The target is a type II toxin-antitoxin system toxin of the RelE/ParE family, from Brevundimonas. The site is an arginine-rich surface with a few hydrophobic patches, formed by a long loop and the helices and strands beside it.

Target sequence: MRQVRWSKEARDAQRDWLDHLEGIDPRLTDRALAENEALSLRAGAGPFRFRPSRWRGLREASLVRWRKIIVFQVLGDEVLIISFYDARQDLTGVQPVPESN

The starting design is a 94-residue minibinder: SDKDLSPEEKAEKIKELIEKLKKHSGDLSEEEYEEGTGEEQERIDKHYDRFDKIMAKALDELGLDLSQEDYEIYKIPDLDEAEKILDEMEELVQ

In silico complex, binder last:
């Protein structure tokens, strides 16, 4: 099982999202965080069960209930979550920035 | 739309269609994905985008609230069959 790490960019995007949910209903925030953490752990446990992203060499996981997508990179014995974005947004021209070890 | 099915009946049919998709699921090896042509890869990418959109509509309009594992990734061995399944799902969530 690979350890899961979040880039600063992805964590900042997640924080912004959770802050928005907190303004609506804090119970939504708790559920959203729990589901997001569970999904990230599953990505670490079996990253190749997850579909390829539109960006070569990256994989993604969809939080359909929350309309969010996590984009992640397999780096040796780690899974690095590099992007966190809304599934409805126009991603034309968007390029996640992979990290090196 | 002029559909006669209740939201609950539509949701049950969508669950059945999801099971059909999952029967063909499996891990997508890194080699398989990277060896695909640009056209094949774009069809695969569009399939996943379309699936996500249909599931979001099913949640919003039918109240179909699946476990997260039911939305998660699978290998698509037959894009033509998978597209027909999505066509049927999409008709249910119009």
């Amino acid at each position: 099982m690979r350890q899961v790490r979040w880039s600063k960019e992805a964590r900042d995007a997640q924080r912004d999202w959770l802050d928005h949910l907190e303004g609506i209903d804090p119970r939504l925030t708790d559920r959203a965080l729990a589901e997001n953490e569970a999904l990230s752990l599953r990505a670490g446990a079996g990253p190749f069960r997850f579909r390829p992203s539109r960006w070569r060499g990256l994989r993604e996981a969809s939080l359909v209930r929350w309309r969010k997508i996590i984009v992640f990179q397999v780096l040796g014995d780690e899974v690095l979550i590099i992007s966190f974005y809304d599934a409805r947004q126009d991603l034309t021209g968007v390029q996640p920035v992979p990290e090196s070890n | 739309s002029d559909k006669d099915l209740s939201p609950e009946e539509k949701a049950e049919k969508i669950k059945e269609l999801i099971e059909k998709l999952k029967k063909h699921s499996g891990d997508l090896s890194e080699e398989e994905y990277e060896e695909g042509t640009g056209e094949e890869q774009e069809r695969i990418d569009k399939h996943y985008d379309r699936f996500d959109k249909i599931m979001a509509k099913a949640l919003d309009e039918l109240g179909l609230d699946l476990s997260q594992e039911d939305y998660e990734i699978y290998k698509i061995p037959d894009l033509d069959e998978a597209e027909k399944i999505l066509d049927e799902m999409e008709e249910l969530v119009q």

The target's loop runs from F50 to L58, with F48 and R49 just before it and R59, S62, L63, V64, R65 and R67 beyond it. Target L39 and R42 contribute from a helix. All structures and outcomes here are computed, and none comes from a measurement. Each step makes one substitution in the binder and compares it with the parent sequence, the best design up to that point.

Step 1. Does the G36I variant still hold onto the target as well as before?

Prediction: Yes, and far better. In a binder loop, G36 has no lasting contact with the target, whereas I36 hydrogen-bonds through its backbone to target R56. Binder E30 also settles against target F48 and binder Y33 engages target G57, although binder D27 loses its salt bridge to target R49. The branched side chain may restrict a flexible loop to a useful shape. G36I enters the parent sequence.

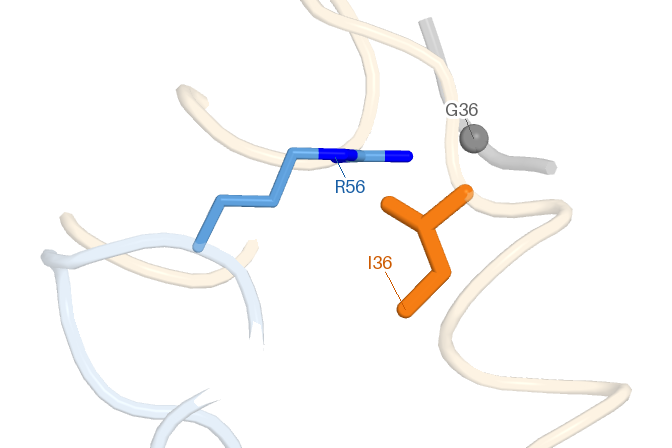
G36I beside target R56, with the old side chain in gray, the new one in orange and target residues in blue. These views use one predicted model apiece and draw its polar contacts as dashes; the text goes by what most predictions agree on, which may be fewer bonds.

Step 2. What happens to binding in the K75P variant?

Prediction: It likely goes up. The loop lysine makes no consistent contact, but proline rests against target R49 and F50. Binder L66 also gains a backbone hydrogen bond to target R65. Proline plausibly offers a compact packing surface while stiffening the loop. K75P joins G36I in the parent sequence.

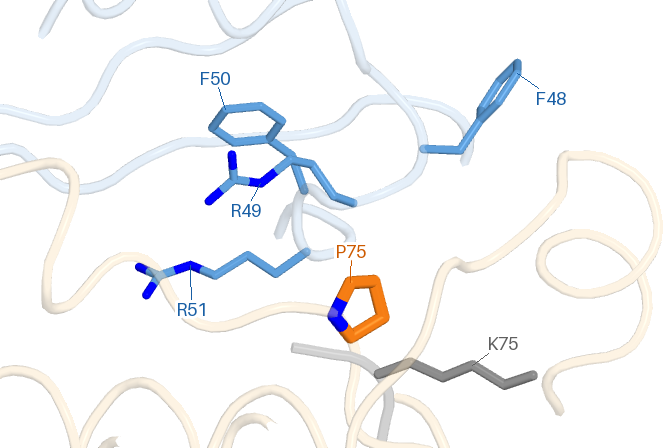
K75P with target F48, R49, F50 and R51.

Step 3. Would Y71L make the binder better?

Prediction: Probably not; it looks unchanged. Tyrosine and leucine both lie against target V64 from this loop position, suggesting that a hydrophobic contact is enough and the aromatic ring is dispensable. The parent sequence keeps Y71.

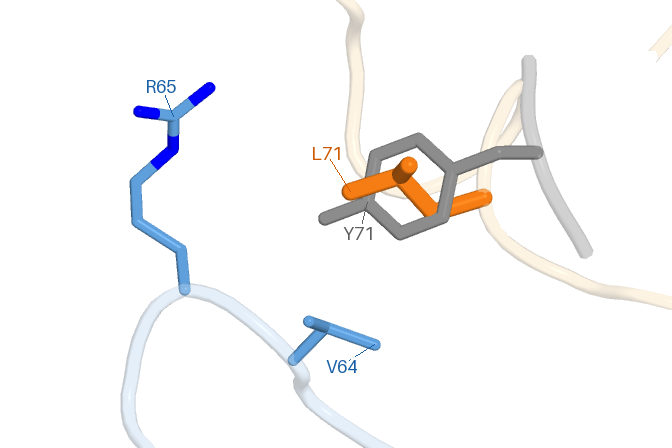
Y71L near target V64 and R65.

Step 4. Is I36D a favourable change for binding the target?

Prediction: No, strongly unfavourable. Aspartate keeps the backbone hydrogen bond to target R56, and binder Y48 even gains contact with target P52, so the contacts do not explain the drop. Isoleucine may shape this loop in a way that neither glycine nor aspartate can. I36 stays.

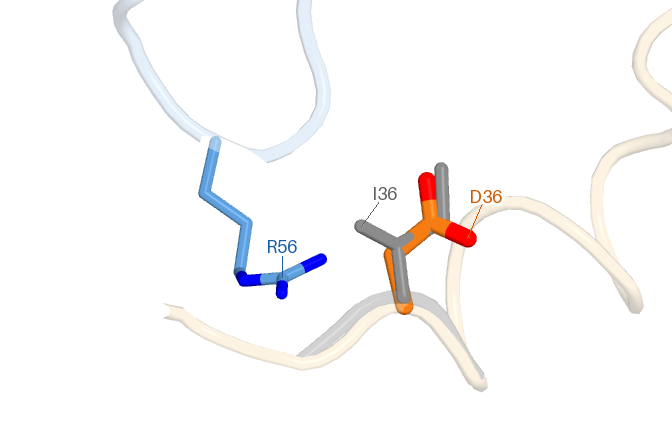
I36D beside target R56.

Step 5. Suppose D52H is introduced into the binder. What happens to its binding?

Prediction: It probably weakens a great deal. From the binder's third helix, D52 forms a salt bridge with target R51 and a hydrogen bond to target S62. Histidine trades these for contact with target V64, and the salt bridge from binder D60 to target R67 also goes. A mostly neutral ring seems a poor replacement for a small carboxylate here. The substitution is dropped.

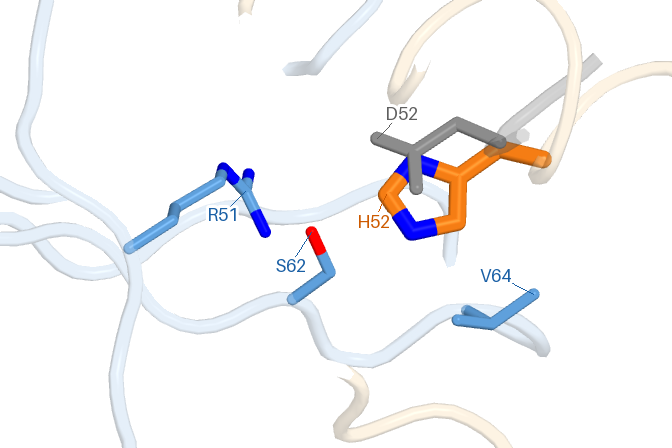
D52H with target R51, S62 and V64.

Step 6. Does the L59E variant grip the target as well as the parent sequence does?

Prediction: No, it holds on far less well. L59, on the third helix, lies against target V64 and R65, while glutamate only grazes R65. The links from binder D52 to target S62 and from binder D60 to target R67 are among the other losses. Despite the nearby arginine, this spot appears to need nonpolar packing more than an opposite charge. L59 is retained.

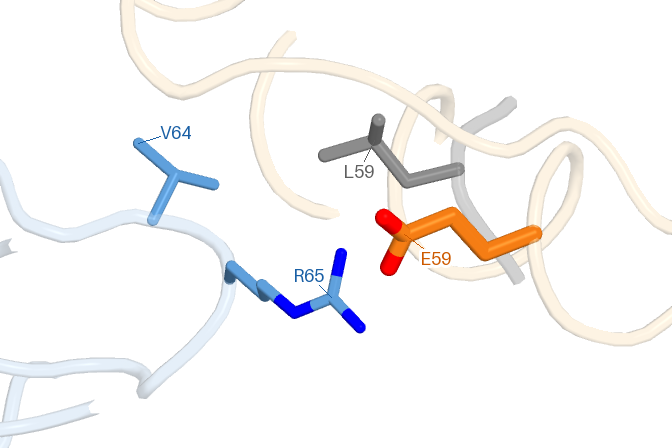
L59E near target V64 and R65.

Step 7. What happens to binding in the D52A variant?

Prediction: It likely goes down sharply. Alanine gives up the bonds to target R51 and S62 and finds no stable contact in their place. Binder D60 again loses target R67. Since a small residue fares badly too, the missing carboxylate is a likelier explanation for the histidine result than bulk alone. D52 stays.

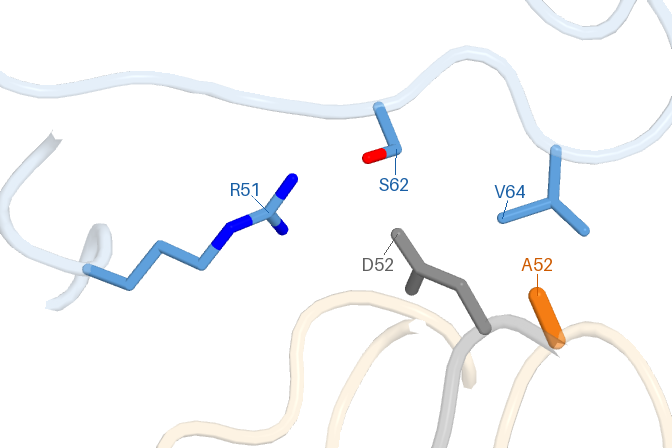
D52A with target R51, S62 and V64.

Step 8. Would E69N improve the binder?

Prediction: Probably not; it looks worse. In the binder's loop, E69 leans on target R42, and asparagine keeps that contact while adding a hydrogen bond. Elsewhere, however, binder D52 loses its bond to target S62 and binder Y74 parts from target R49. Those losses, or the removal of negative charge near a positive surface, may outweigh the new bond. E69 is kept.

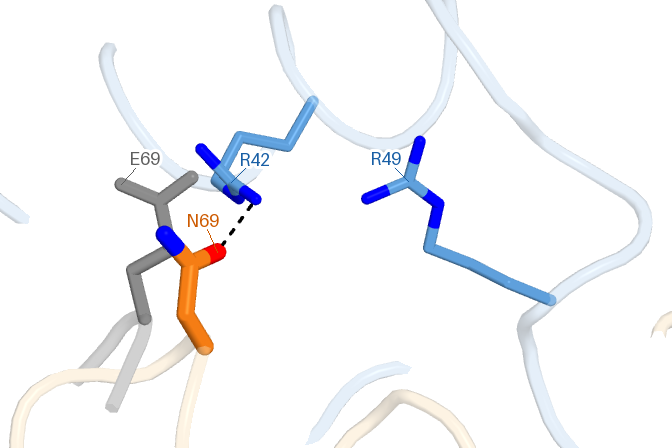
E69N with target R42 and R49.

Step 9. Does D52W count as a favourable change for binding?

Prediction: No, it is highly unfavourable. With tryptophan replacing the aspartate that bonds to target R51 and S62, the binder cannot be placed reliably on the target, so no new contacts can be described. The result fits a need for the carboxylate at this helix position. The parent sequence is unchanged.

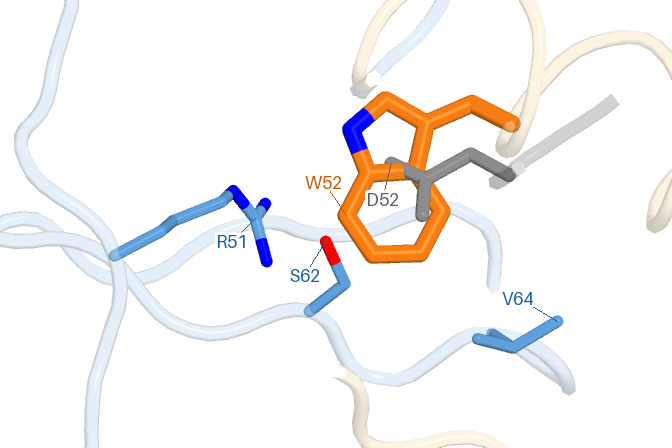
D52W with target R51, S62 and V64.

Step 10. Suppose the binder carries Q68Y. How does its binding respond?

Prediction: It probably weakens. Loop residue Q68 hydrogen-bonds to the backbone of target S62 and touches target L63. Tyrosine instead lies against target A38, L39 and R42. The new packing apparently does not make up for the lost backbone bond, and Q68 stays.

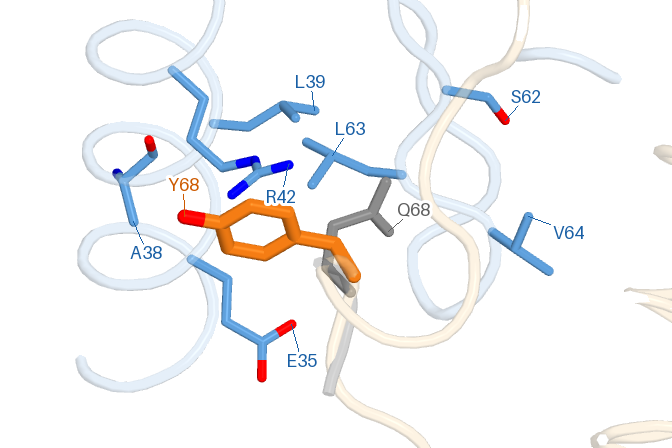
Q68Y among target E35, A38, L39, R42, S62, L63 and V64.

Step 11. Does the L66R variant still hold onto the target as well as before?

Prediction: No, it holds on much less well. In the parent sequence, this loop residue hydrogen-bonds through its backbone to target R65. The variant yields no trustworthy arrangement of the complex. Repulsion between the new arginine and the target's arginines is a possible cause, though there are no contacts to confirm it. L66R is set aside.

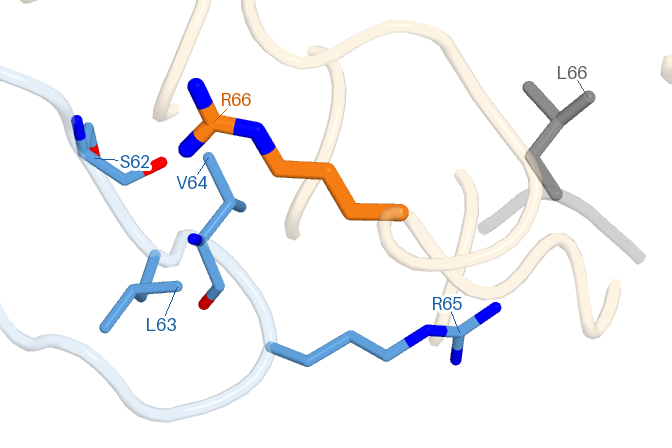
L66R laid onto the pose of the parent sequence, with target S62, L63, V64 and R65.

Step 12. What happens to binding with Y48A?

Prediction: It likely stays put. On the third helix, alanine still touches target R51, as tyrosine does. Binder Y74 and P75 lose contact with target R49, while binder Q68 picks up target R42. The large ring seems to add little, but removing it brings no clear gain, so Y48 remains.

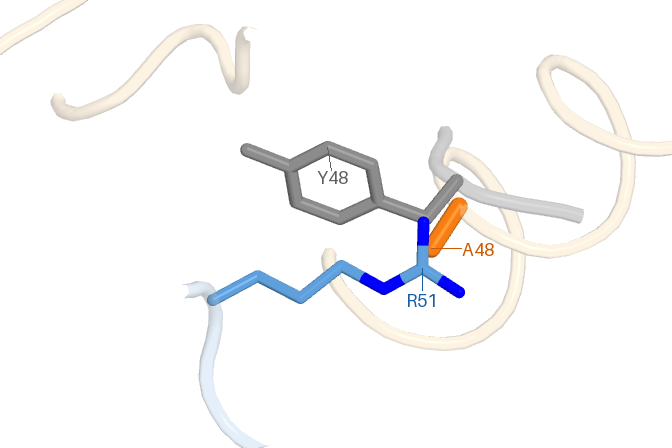
Y48A beside target R51.

Step 13. Would Q41M make for a better binder?

Prediction: Probably not; it looks about the same. Q41, on the third helix, hydrogen-bonds to the backbone of target S53, whereas methionine sits against target P52. Binder E34 also loses its backbone bond to target R56. The added nonpolar contact may roughly offset these losses. The parent sequence keeps Q41.

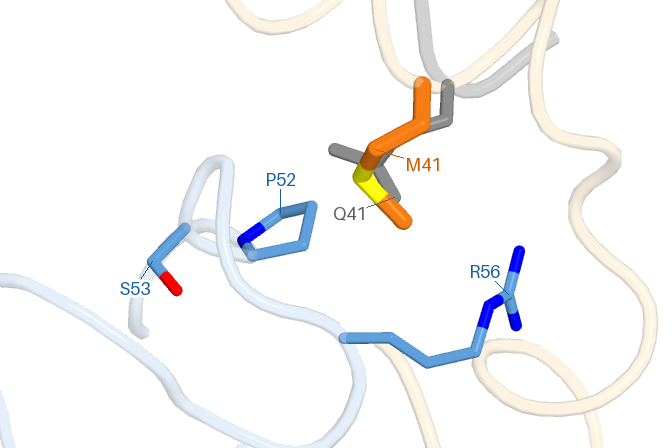
Q41M with target P52, S53 and R56.

Step 14. Is L28E favourable for binding the target?

Prediction: No, very unfavourable. Loop residue L28 nestles against target P52, and its backbone hydrogen-bonds to target R59 and to the backbone of target F48. Glutamate exchanges all of this for packing and a salt bridge with target R49. Nearby, binder D27, E30 and Y33 lose contacts as well. Leucine probably seats this whole stretch in a way the new charge pair cannot, and it is retained.

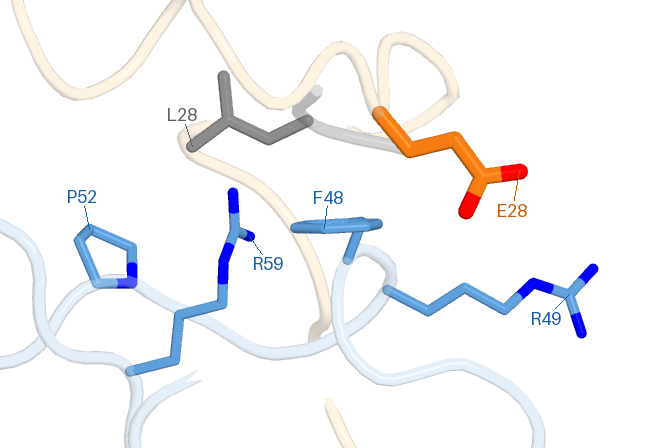
L28E with target F48, R49, P52 and R59.

Step 15. Suppose Q68L is introduced. What becomes of binding?

Prediction: It probably weakens greatly. The modelled complex is too uncertain for its contacts to be read. Leucine is close to glutamine in size, but its side chain cannot hydrogen-bond to the backbone of target S62, which points to the amide as the useful feature. Q68L is not carried forward.

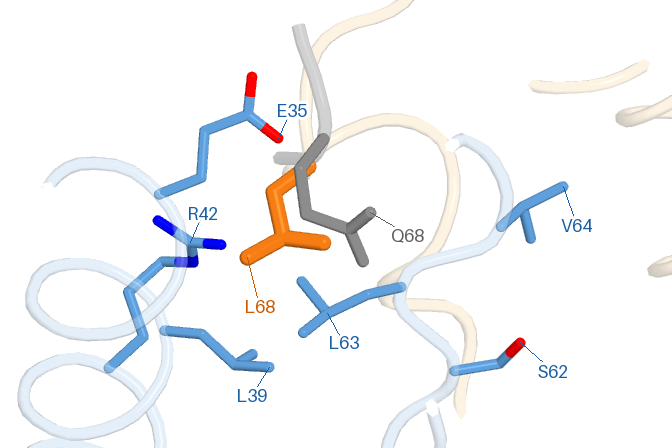
Q68L laid onto the pose of the parent sequence, with target E35, L39, R42, S62, L63 and V64.

Step 16. Does the Q68E variant hold the target as firmly as the parent sequence does?

Prediction: No, it holds on less well. Glutamate leaves target S62 and L63 for a salt bridge with target R42, and sits near the like charge of target E35. Binder L66 also loses its backbone bond to target R65. Glutamate has glutamine's shape but lacks its hydrogen-bond donor, which may be what this position needs. Q68 stays.

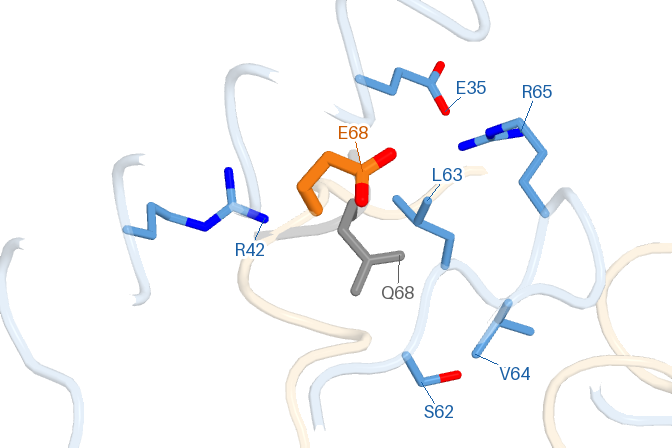
Q68E among target E35, R42, S62, L63, V64 and R65.

Step 17. What happens to binding in the L66V variant?

Prediction: It likely stays about level. Valine preserves the loop's backbone hydrogen bond to target R65. Taken with L66R, this suggests that a smaller hydrophobic side chain is acceptable where a long, positive one is not. The parent sequence keeps L66.

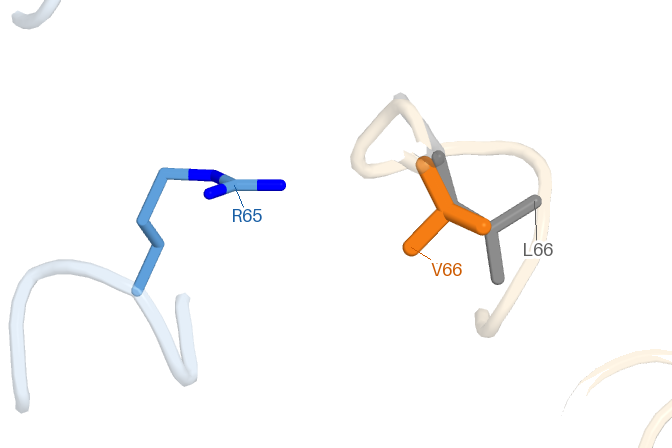
L66V beside target R65.

Step 18. Would P75E make the binder better?

Prediction: Probably not; it looks far worse. Proline's packing against target R49 and F50 gives way to a hydrogen bond between the backbones of binder E75 and target R49. Some contacts appear elsewhere, but binder L28, E30 and Y33 lose interactions with target P52, R59 and L58, respectively. Both lysine and glutamate rank below proline, so its ring and rigidity seem to matter more than charge. P75 stays.

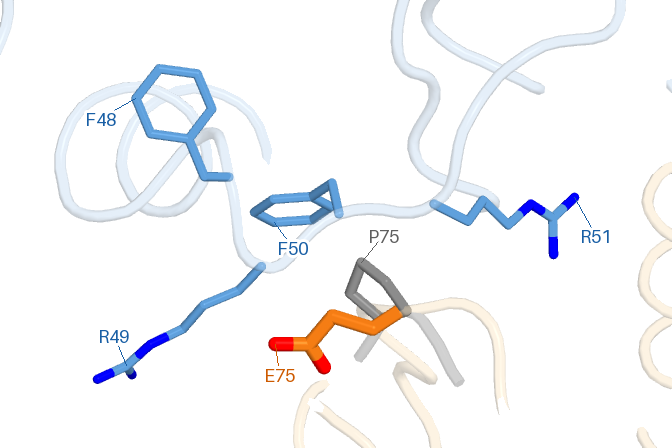
P75E with target F48, R49, F50 and R51.

The best design overall carries G36I and K75P. It ranks far above the start, and its interface is predicted with confidence.

Final sequence: SDKDLSPEEKAEKIKELIEKLKKHSGDLSEEEYEEITGEEQERIDKHYDRFDKIMAKALDELGLDLSQEDYEIYPIPDLDEAEKILDEMEELVQ

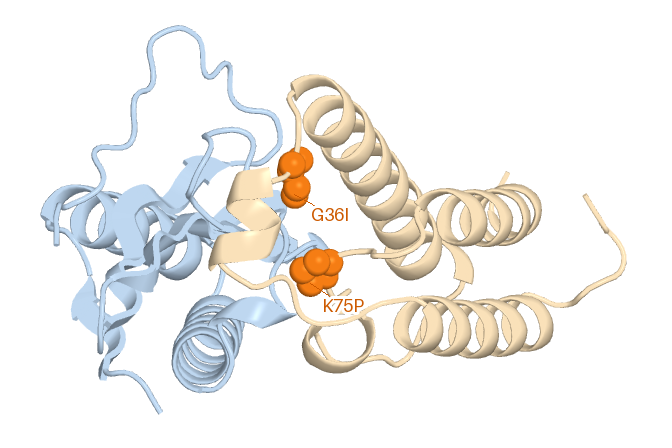
The whole final complex, with the target in pale blue, the binder in pale orange and the side chains that differ from the start, I36 and P75, as orange spheres.

Against this target, the predictions favour nonpolar packing combined with precisely placed polar groups. The packing comes from binder L28 on target P52, binder L59 on target V64 and R65, and binder P75 on target R49 and F50. Isoleucine is preferred at binder position 36, perhaps for the shape it gives the loop beside target R56. The polar anchors are an aspartate at 52, meeting target R51 and S62, and a glutamine at 68, reaching the backbone of target S62. Glutamate is preferred to asparagine at 69. There is more freedom elsewhere in the binder, where methionine at 41, alanine at 48, valine at 66 and leucine at 71 each make little predicted difference.

The predictions argue against adding acids simply because the site is rich in arginine: they fare far worse at binder positions 28, 36, 59 and 75, and worse at 68, even where a new salt bridge forms. They also disfavour arginine at 66, and aromatic or nonpolar replacements for binder D52 and Q68.